Researcher: The target is an Spx/MgsR family transcriptional regulator from Gammaproteobacteria: MIKLYGIKNCDTVRKARKWLEQKGIEHTFTDYRDEPLSKSELNGWYDAVGDKLLNKRSTTWKQLSDAERSADSKDAIVGLLAQHPTLIKRPVLVKADTVHVGFSDKDYQQFF

The starting nanobody, numbered sequentially along its chain, is: EVQLVESGGGLVQAGGSLRLSCVASGITSFGDGLAWYRQPPGNERDWVATIGSRGTAYADSVKGRFTVSRDNAKNTLYLQMNSLEPEDTATYYCWDDDRDIWGQGTLVTVSS

Predicted structure:
Amino acid sequence: MIKLYGIKNCDTVRKARKWLEQKGIEHTFTDYRDEPLSKSELNGWYDAVGDKLLNKRSTTWKQLSDAERSADSKDAIVGLLAQHPTLIKRPVLVKADTVHVGFSDKDYQQFF
Amino acid sequence: EVQLVESGGGLVQAGGSLRLSCVASGITSFGDGLAWYRQPPGNERDWVATIGSRGTAYADSVKGRFTVSRDNAKNTLYLQMNSLEPEDTATYYCWDDDRDIWGQGTLVTVSS
Repeated sequence: MIKLYGIKNCDTVRKARKWLEQKGIEHTFTDYRDEPLSKSELNGWYDAVGDKLLNKRSTTWKQLSDAERSADSKDAIVGLLAQHPTLIKRPVLVKADTVHVGFSDKDYQQFF
Repeated sequence: EVQLVESGGGLVQAGGSLRLSCVASGITSFGDGLAWYRQPPGNERDWVATIGSRGTAYADSVKGRFTVSRDNAKNTLYLQMNSLEPEDTATYYCWDDDRDIWGQGTLVTVSS
């Protein structure tokens, strides 16, 4: 089962959903603003992709205190991601045990 | 279809002021987090200012000179730029974080 996660109004997420639909790839989509992610899920994703999961372009990132931005441990980063969904690099594609963040046509062609 | 359109750019003498606007269409409201970026000629796009639910944030190079604000009723984001320097010369872009969309940009040229 292919699982896609993100924010449904995000243009990049919509492009990923459209790409999968046009290729006839069966998948589920979860909007993690509507259905918050567990720390267990986020820990698993962080284990798979590391710091790539953290979206430092996010407006939320820019608004964080210096102390919050200085966090560099797994536990601290996962805590921030759980509290602030826009900090999660989107979309997140889960295919079996593989996790991929972001969308490009070239990347997705390589996975399917 | 959501579109962002910047305006207010132009040629200004060093020490002068400009007010940039970014108007959103196709939505009833902006997302929570909005930002201004700028791309100096021949350079990468740099973050300038952010406004969101936690307040505002500014790049060090513009603190005290630039002010970001928004009018949600008009779906408009503003950037008041005072004490302009030649180094502020760039194409200025607005960005909606939730939707991950950019405007087409407005050129600001600061002459000495």

Modeller: All structures and binding changes here are computed predictions, unconfirmed by measurement.

Researcher: The first step changes the binder's R to Y at position 54 and D to E at 97. In CDR2, R54 packs against target Q63. In CDR3, D97 hydrogen-bonds to target S58 and T59 and salt-bridges R90. Does predicted binding strengthen or weaken?

Modeller: It weakens. Y54 adds target T60 and H84, while E97 keeps the hydrogen bonds but loses the salt bridge. The longer acid may fit less well, though either mutation could be responsible.

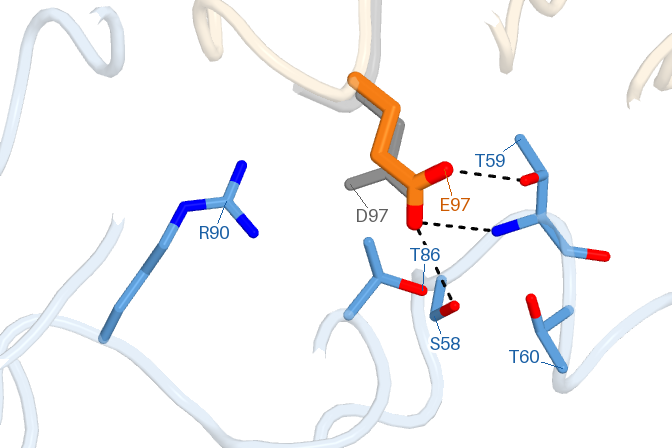
D to E at position 97 near target S58, T59 and R90, with the old side chain gray, the new orange and target residues blue. In every panel, a dashed line is a polar contact in that particular model; some don't hold up in repeat predictions, and the text doesn't count them.

Researcher: Next come T to Y at position 28 and L to M at 34, both in CDR1, with D to E at 100 in CDR3. T28 has no steady contact, L34 grazes target T59, and D100 bonds to target T12 and R57. How does predicted affinity change?

Modeller: It falls. E100 keeps T12 but switches its salt bridge from target R57 to R90, which binder D97 loses. The two acids may be competing for one arginine.

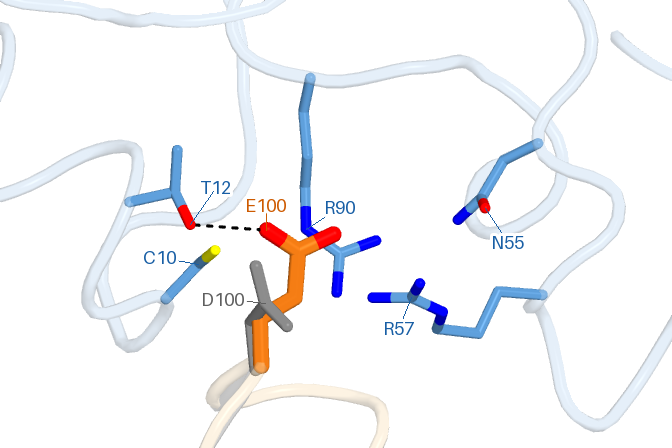
D to E at position 100, with target T12, R57 and R90.

Researcher: Take D to G at position 32, S to A at 53 and D to Y at 100. D32 brushes target R33, S53 brushes Q63, and D100 holds T12 and R57. Is binding gained or reduced?

Modeller: Reduced, in the prediction. Y100 meets target C10, N55 and R90, giving up T12 and R57, and binder D97 again loses its salt bridge. An uncharged ring probably substitutes poorly for an acid between arginines.

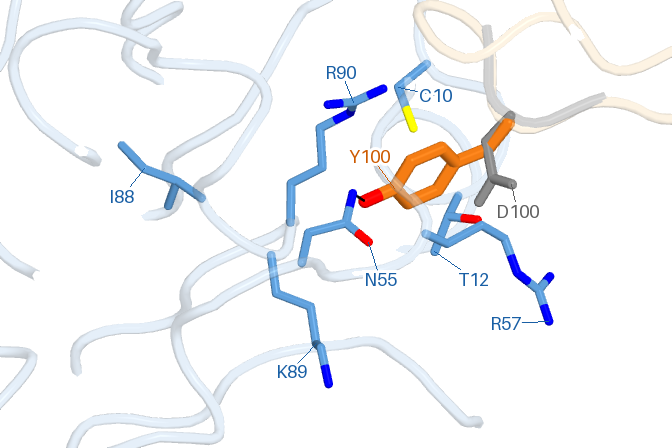
D to Y at position 100, with target C10, N55 and R90.

Researcher: Do G to W at position 33 and S to D at 53 reduce affinity? The old residues only skim target T59 and Q63, respectively.

Modeller: Yes, predicted affinity drops sharply, and no reliable pose emerges. Tryptophan may need more room than the glycine site offers.

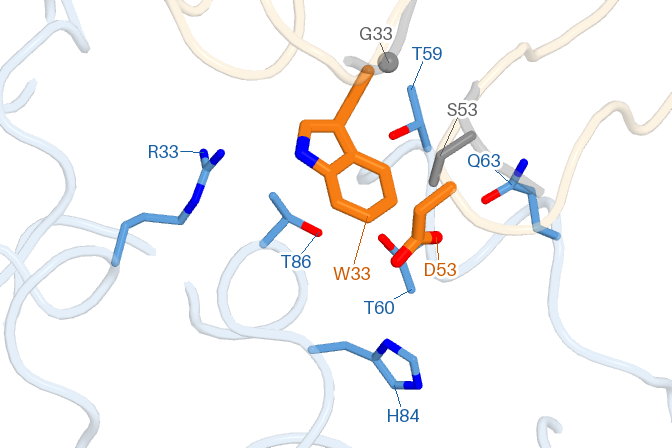
G to W at position 33 and S to D at 53, near target T59 and Q63.

Researcher: Consider L to M at position 34, D to Y at 98 and D to E at 100. L34 grazes target T59, D98 salt-bridges target R33, and D100 holds T12 and R57. Weaker than the running best, still the starting design, or stronger?

Modeller: Much weaker, by prediction. Y98 lies against target I7 and N9 and hydrogen-bonds to R33, while E100 again takes R90. The added packing apparently cannot offset the disrupted charge pairs.

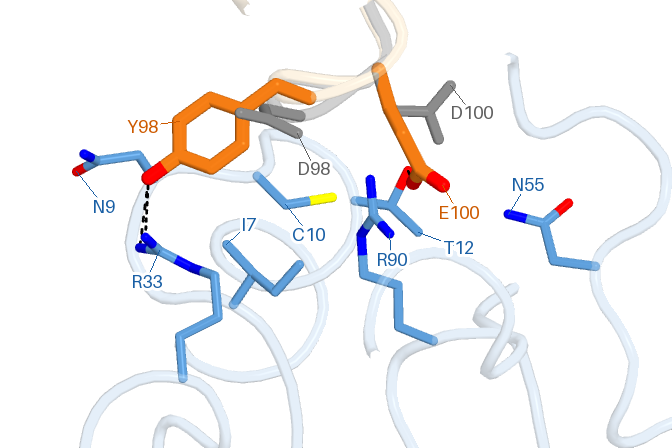
D to Y at position 98 and D to E at 100, near target N9, R33 and R90.

Researcher: Are G to A at position 33 and T to I at 50 likely to be harmful? G33 skims target T59, while T50, in CDR2, rests against T59, K62 and Q63.

Modeller: Yes, they are predicted to be very harmful, with no dependable pose. Both add bulk near target T59, so crowding is plausible.

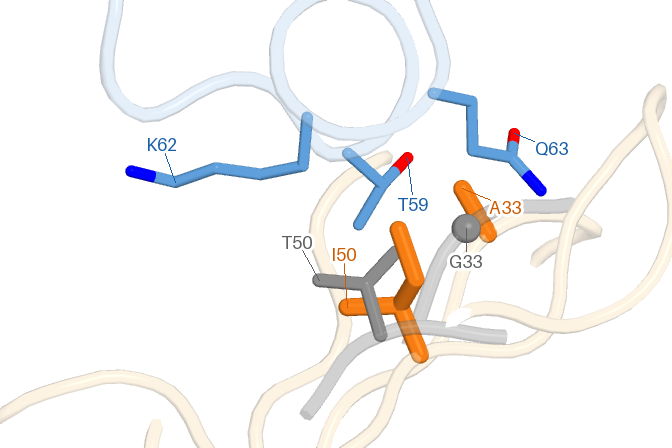
T to I at position 50 and G to A at 33, near target T59, K62 and Q63.

Researcher: Now T to D at position 50 and D to F at 98, replacing the packing on target T59, K62 and Q63 and the salt bridge to R33. Is binding predicted to strengthen or weaken?

Modeller: To weaken greatly. D50 hydrogen-bonds to target Q63, and F98 contacts I7, N9 and R33. Partly burying a new charge could be costly, as could leaving R33 without a polar partner.

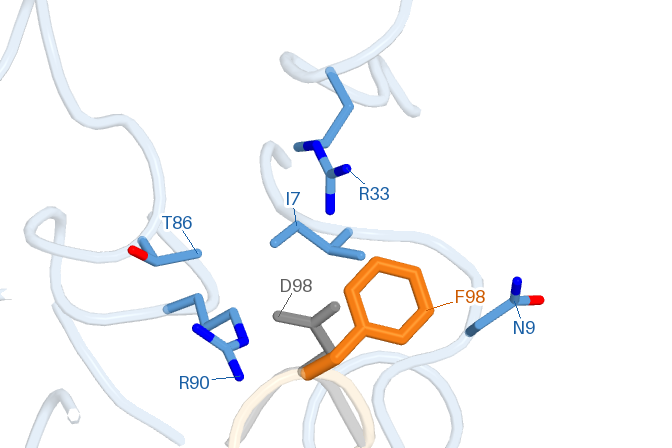
D to F at position 98, with target I7, N9 and R33.

Researcher: What happens to predicted affinity with G to N at position 55 and D to N at 97? G55 brushes target Q63, and D97 bonds to S58, T59 and R90.

Modeller: It falls steeply, and the pose becomes uncertain. Asparagine has aspartate's size without its charge, so losing the attraction to target R90 is one possible cause.

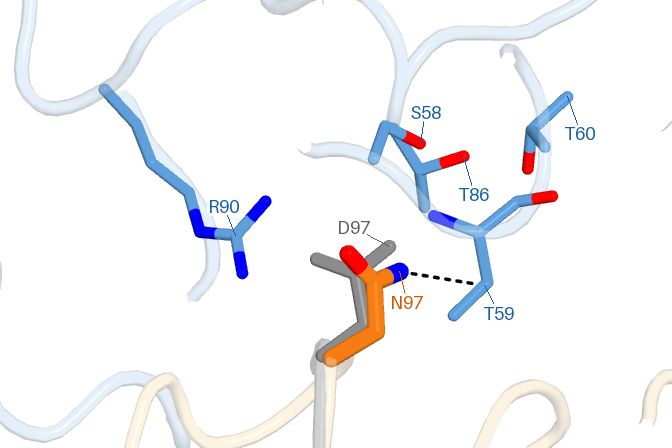
D to N at position 97, with target S58, T59 and R90.

Researcher: This step has G to S at position 52, R to Y at 54 and D to L at 98. G52 grazes target Q63, R54 packs against it, and D98 pairs with R33. Is binding gained or reduced?

Modeller: Predicted binding is reduced. S52 hydrogen-bonds to target Q63, but Y54 hardly reaches it, and L98 trades R33 for I7. The new contacts seem to be worth less than the old.

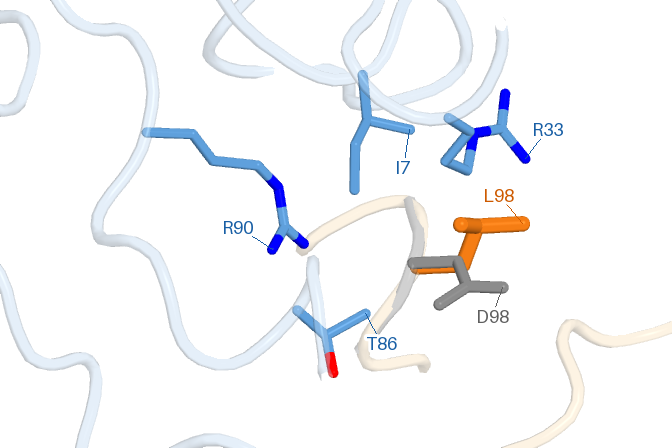
D to L at position 98, with target I7 and R33.

Researcher: Do D to S at position 98 and D to E at 100 reduce affinity? Those aspartates pair with target R33 and R57.

Modeller: Yes, the prediction is lower. S98 keeps only its backbone bond to target R90, probably being too short for R33. E100 once more takes the R90 salt bridge from binder D97.

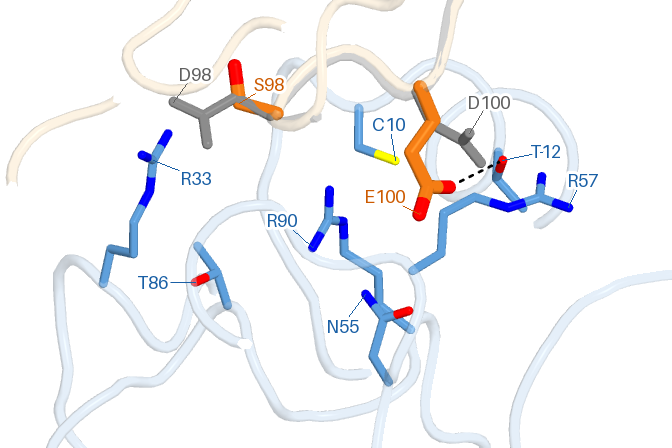
D to S at position 98 and D to E at 100, near target R33, R57 and R90.

Researcher: With T to A at position 50 and D to Q at 98, is binding weaker or stronger? T50 touches target T59, K62 and Q63, and D98 salt-bridges R33.

Modeller: Stronger, as modelled, so both mutations enter the running best. A50 retains only target T59, and Q98 hydrogen-bonds to R33, while binder D100 loses its bridge to R57. A flexible amide may suit R33, but the contacts don't clearly explain the gain.

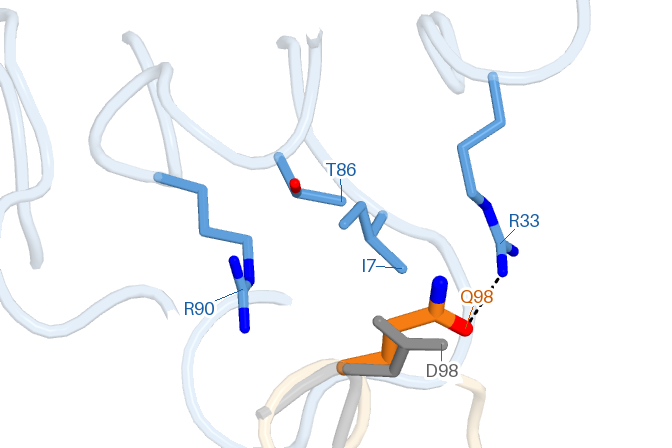
D to Q at position 98, with target R33 and R90.

Researcher: From that design, are Q to H at position 98 and D to H at 100 likely to be harmful? Q98 hydrogen-bonds to target R33, and D100 to T12.

Modeller: Yes, severely so in the prediction, which finds no convincing pose. Two rigid rings may fail to reproduce those bonds, and an acid is lost from a positively charged patch.

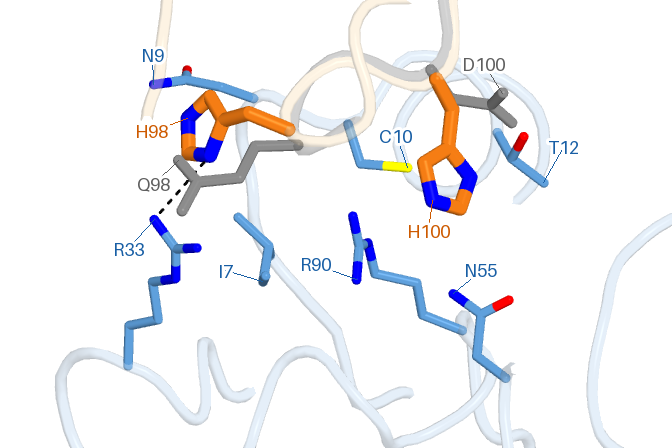
Q to H at position 98 and D to H at 100, near target T12, R33 and R90.

Researcher: Next, G to S at position 52 and R to A at 54. G52 skims target Q63, while R54 packs against it and now salt-bridges E68. Does predicted binding strengthen or weaken?

Modeller: It weakens. S52 hydrogen-bonds to target Q63 again, but A54 loses E68 and most of its packing. A long, positive side chain probably suits that spot.

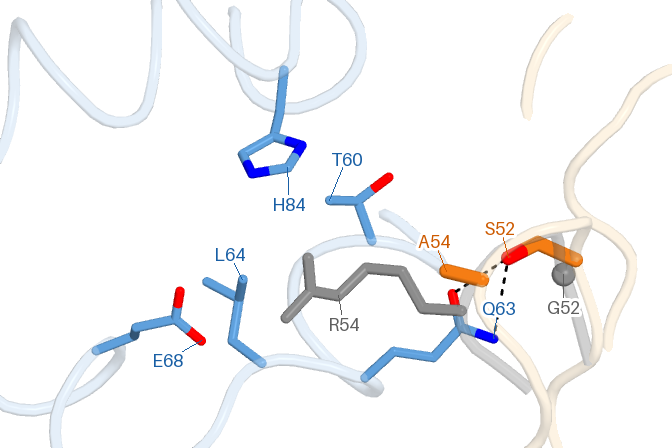
R to A at position 54 and G to S at 52, near target Q63 and E68.

Researcher: How does predicted affinity respond to D to N at position 97 and D to L at 100? D97 holds target S58, T59 and R90, and D100 holds T12.

Modeller: It falls a long way, with no trustworthy pose. Removing both acids likely leaves target R57 and R90 without complementary charge.

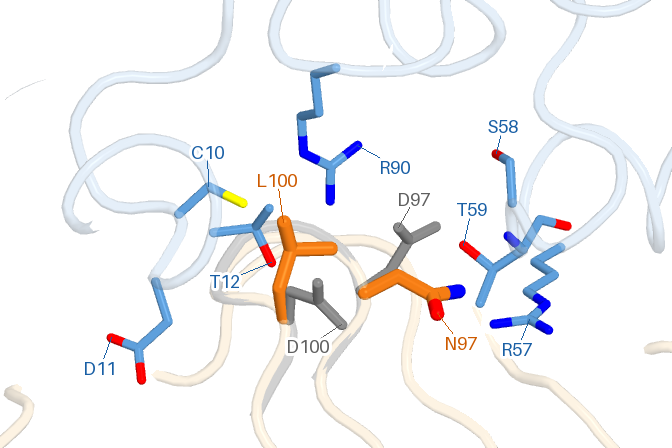
D to N at position 97 and D to L at 100, overlaid on the earlier design's pose near target T12, R57 and R90.

Researcher: Take G to S at position 33, A to H at 50 and R to F at 99. G33 grazes target T59, A50 packs against it, and R99 bonds backbone to backbone with target D11. Is binding gained or reduced?

Modeller: Greatly reduced, by prediction, and the pose is unresolved. Crowding near target T59 could again be responsible, so this says little about F99 itself.

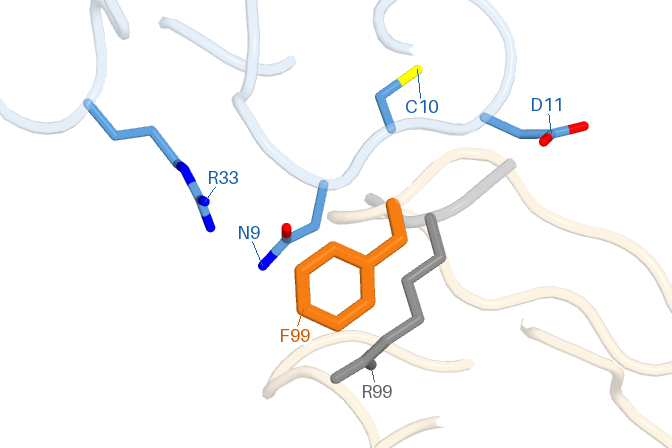
R to F at position 99, with target N9 and D11.

Researcher: Do D to I at position 32, L to M at 34 and R to Y at 99 reduce affinity? D32 has no steady contact, L34 brushes target T59, and R99 has its backbone bond to D11.

Modeller: No, they raise predicted affinity, and all three join the running best. I32 packs against target T86, Y99 adds N9 while keeping the backbone bond, and M34 still only brushes T59. Binder D100 regains target R57. Extra packing around an intact polar core may explain the gain.

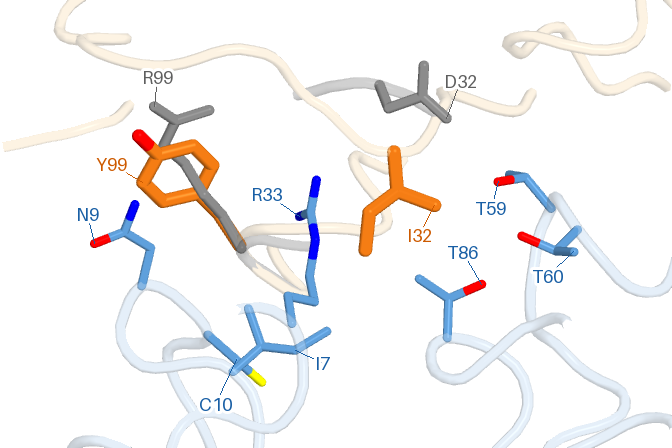
R to Y at position 99 and D to I at 32, near target N9 and T86.

Researcher: Would G to L at position 33 with Y to R at 99 bind weaker or stronger than that? G33 skims target T59, and Y99 contacts N9 and D11.

Modeller: Far weaker, the prediction suggests, with no settled pose. Arginine at 99 was compatible with earlier poses, so suspicion falls on leucine. Every replacement of binder G33 so far has lost the pose, though always alongside other mutations.

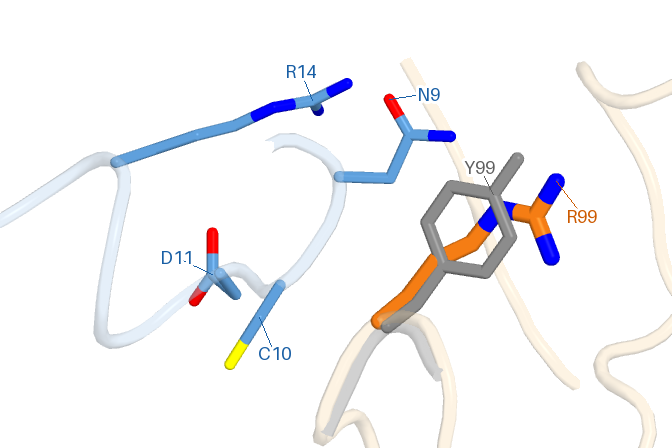
Y to R at position 99, overlaid on the earlier design's pose near target N9 and D11.

Researcher: Are W to Q at position 95 and D to E at 100 likely to be harmful? W95, in CDR3, lies against target R57 and T59, and D100 contacts C10, T12 and R57.

Modeller: Yes, a large loss is predicted, with no credible pose. Earlier E100 variants kept a pose, which suggests that tryptophan's broad face provides important support.

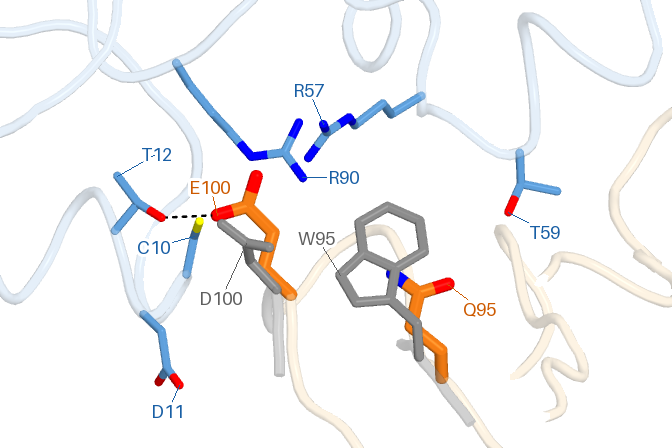
D to E at position 100 and W to Q at 95, near target R57, T59 and R90.

Researcher: Now T to Y at position 28 and A to T at 50. T28 has no steady contact, and A50 touches target T59 and K62. Is binding predicted to strengthen or weaken?

Modeller: To strengthen, and both are kept. Y28 makes no lasting contact, and T50 touches the same two residues, so the contacts leave the gain unexplained.

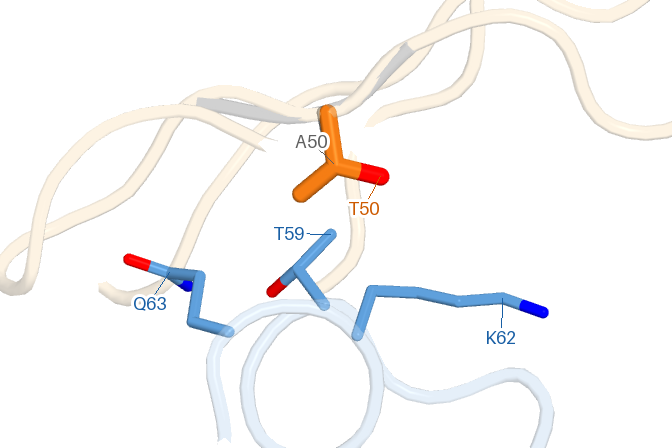
A to T at position 50, with target T59, K62 and Q63.

Researcher: Which design is best overall, and what does this target want?

Modeller: That last design, which has a confidently modelled interface and is predicted to bind far better than the start. It carries Y28, I32, M34, Q98 and Y99, with threonine restored at 50: EVQLVESGGGLVQAGGSLRLSCVASGIYSFGIGMAWYRQPPGNERDWVATIGSRGTAYADSVKGRFTVSRDNAKNTLYLQMNSLEPEDTATYYCWDDQYDIWGQGTLVTVSS

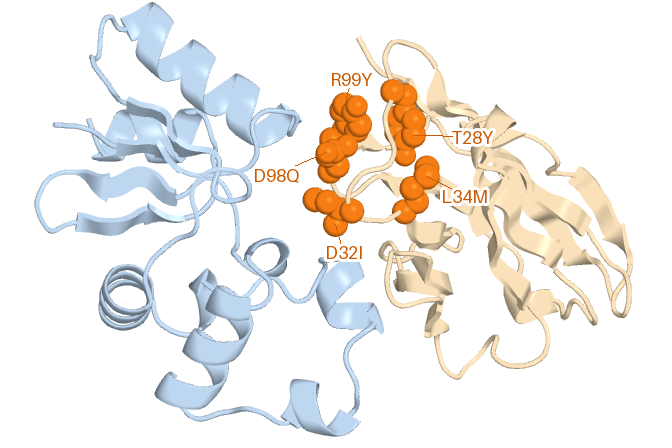
The final complex, with the target pale blue, the binder pale orange and side chains that differ from the start as orange spheres.

Modeller: The predictions favor a CDR3 with two short acids: D97 for target T59 and R90, and D100 for T12 and R57. Between them, they favor a polar glutamine at 98 for target R33 and a tyrosine at 99 against N9, its backbone bonded to D11. Binder W95 supplies a broad aromatic face for target R57 and T59, with framework Y37 and W47 against R57 and K62.

Elsewhere they favor a hydrophobic residue at 32 for target T86, a small uncharged one at 50, and arginine at 54 for target E68, while the backbone of binder residues 53 to 55 bonds to Q63. They disfavor replacing binder G33, lengthening or neutralizing either acid, removing W95, and placing rings at 98 or bulk or charge at 50. Since every step combines mutations, each single-position preference remains an inference.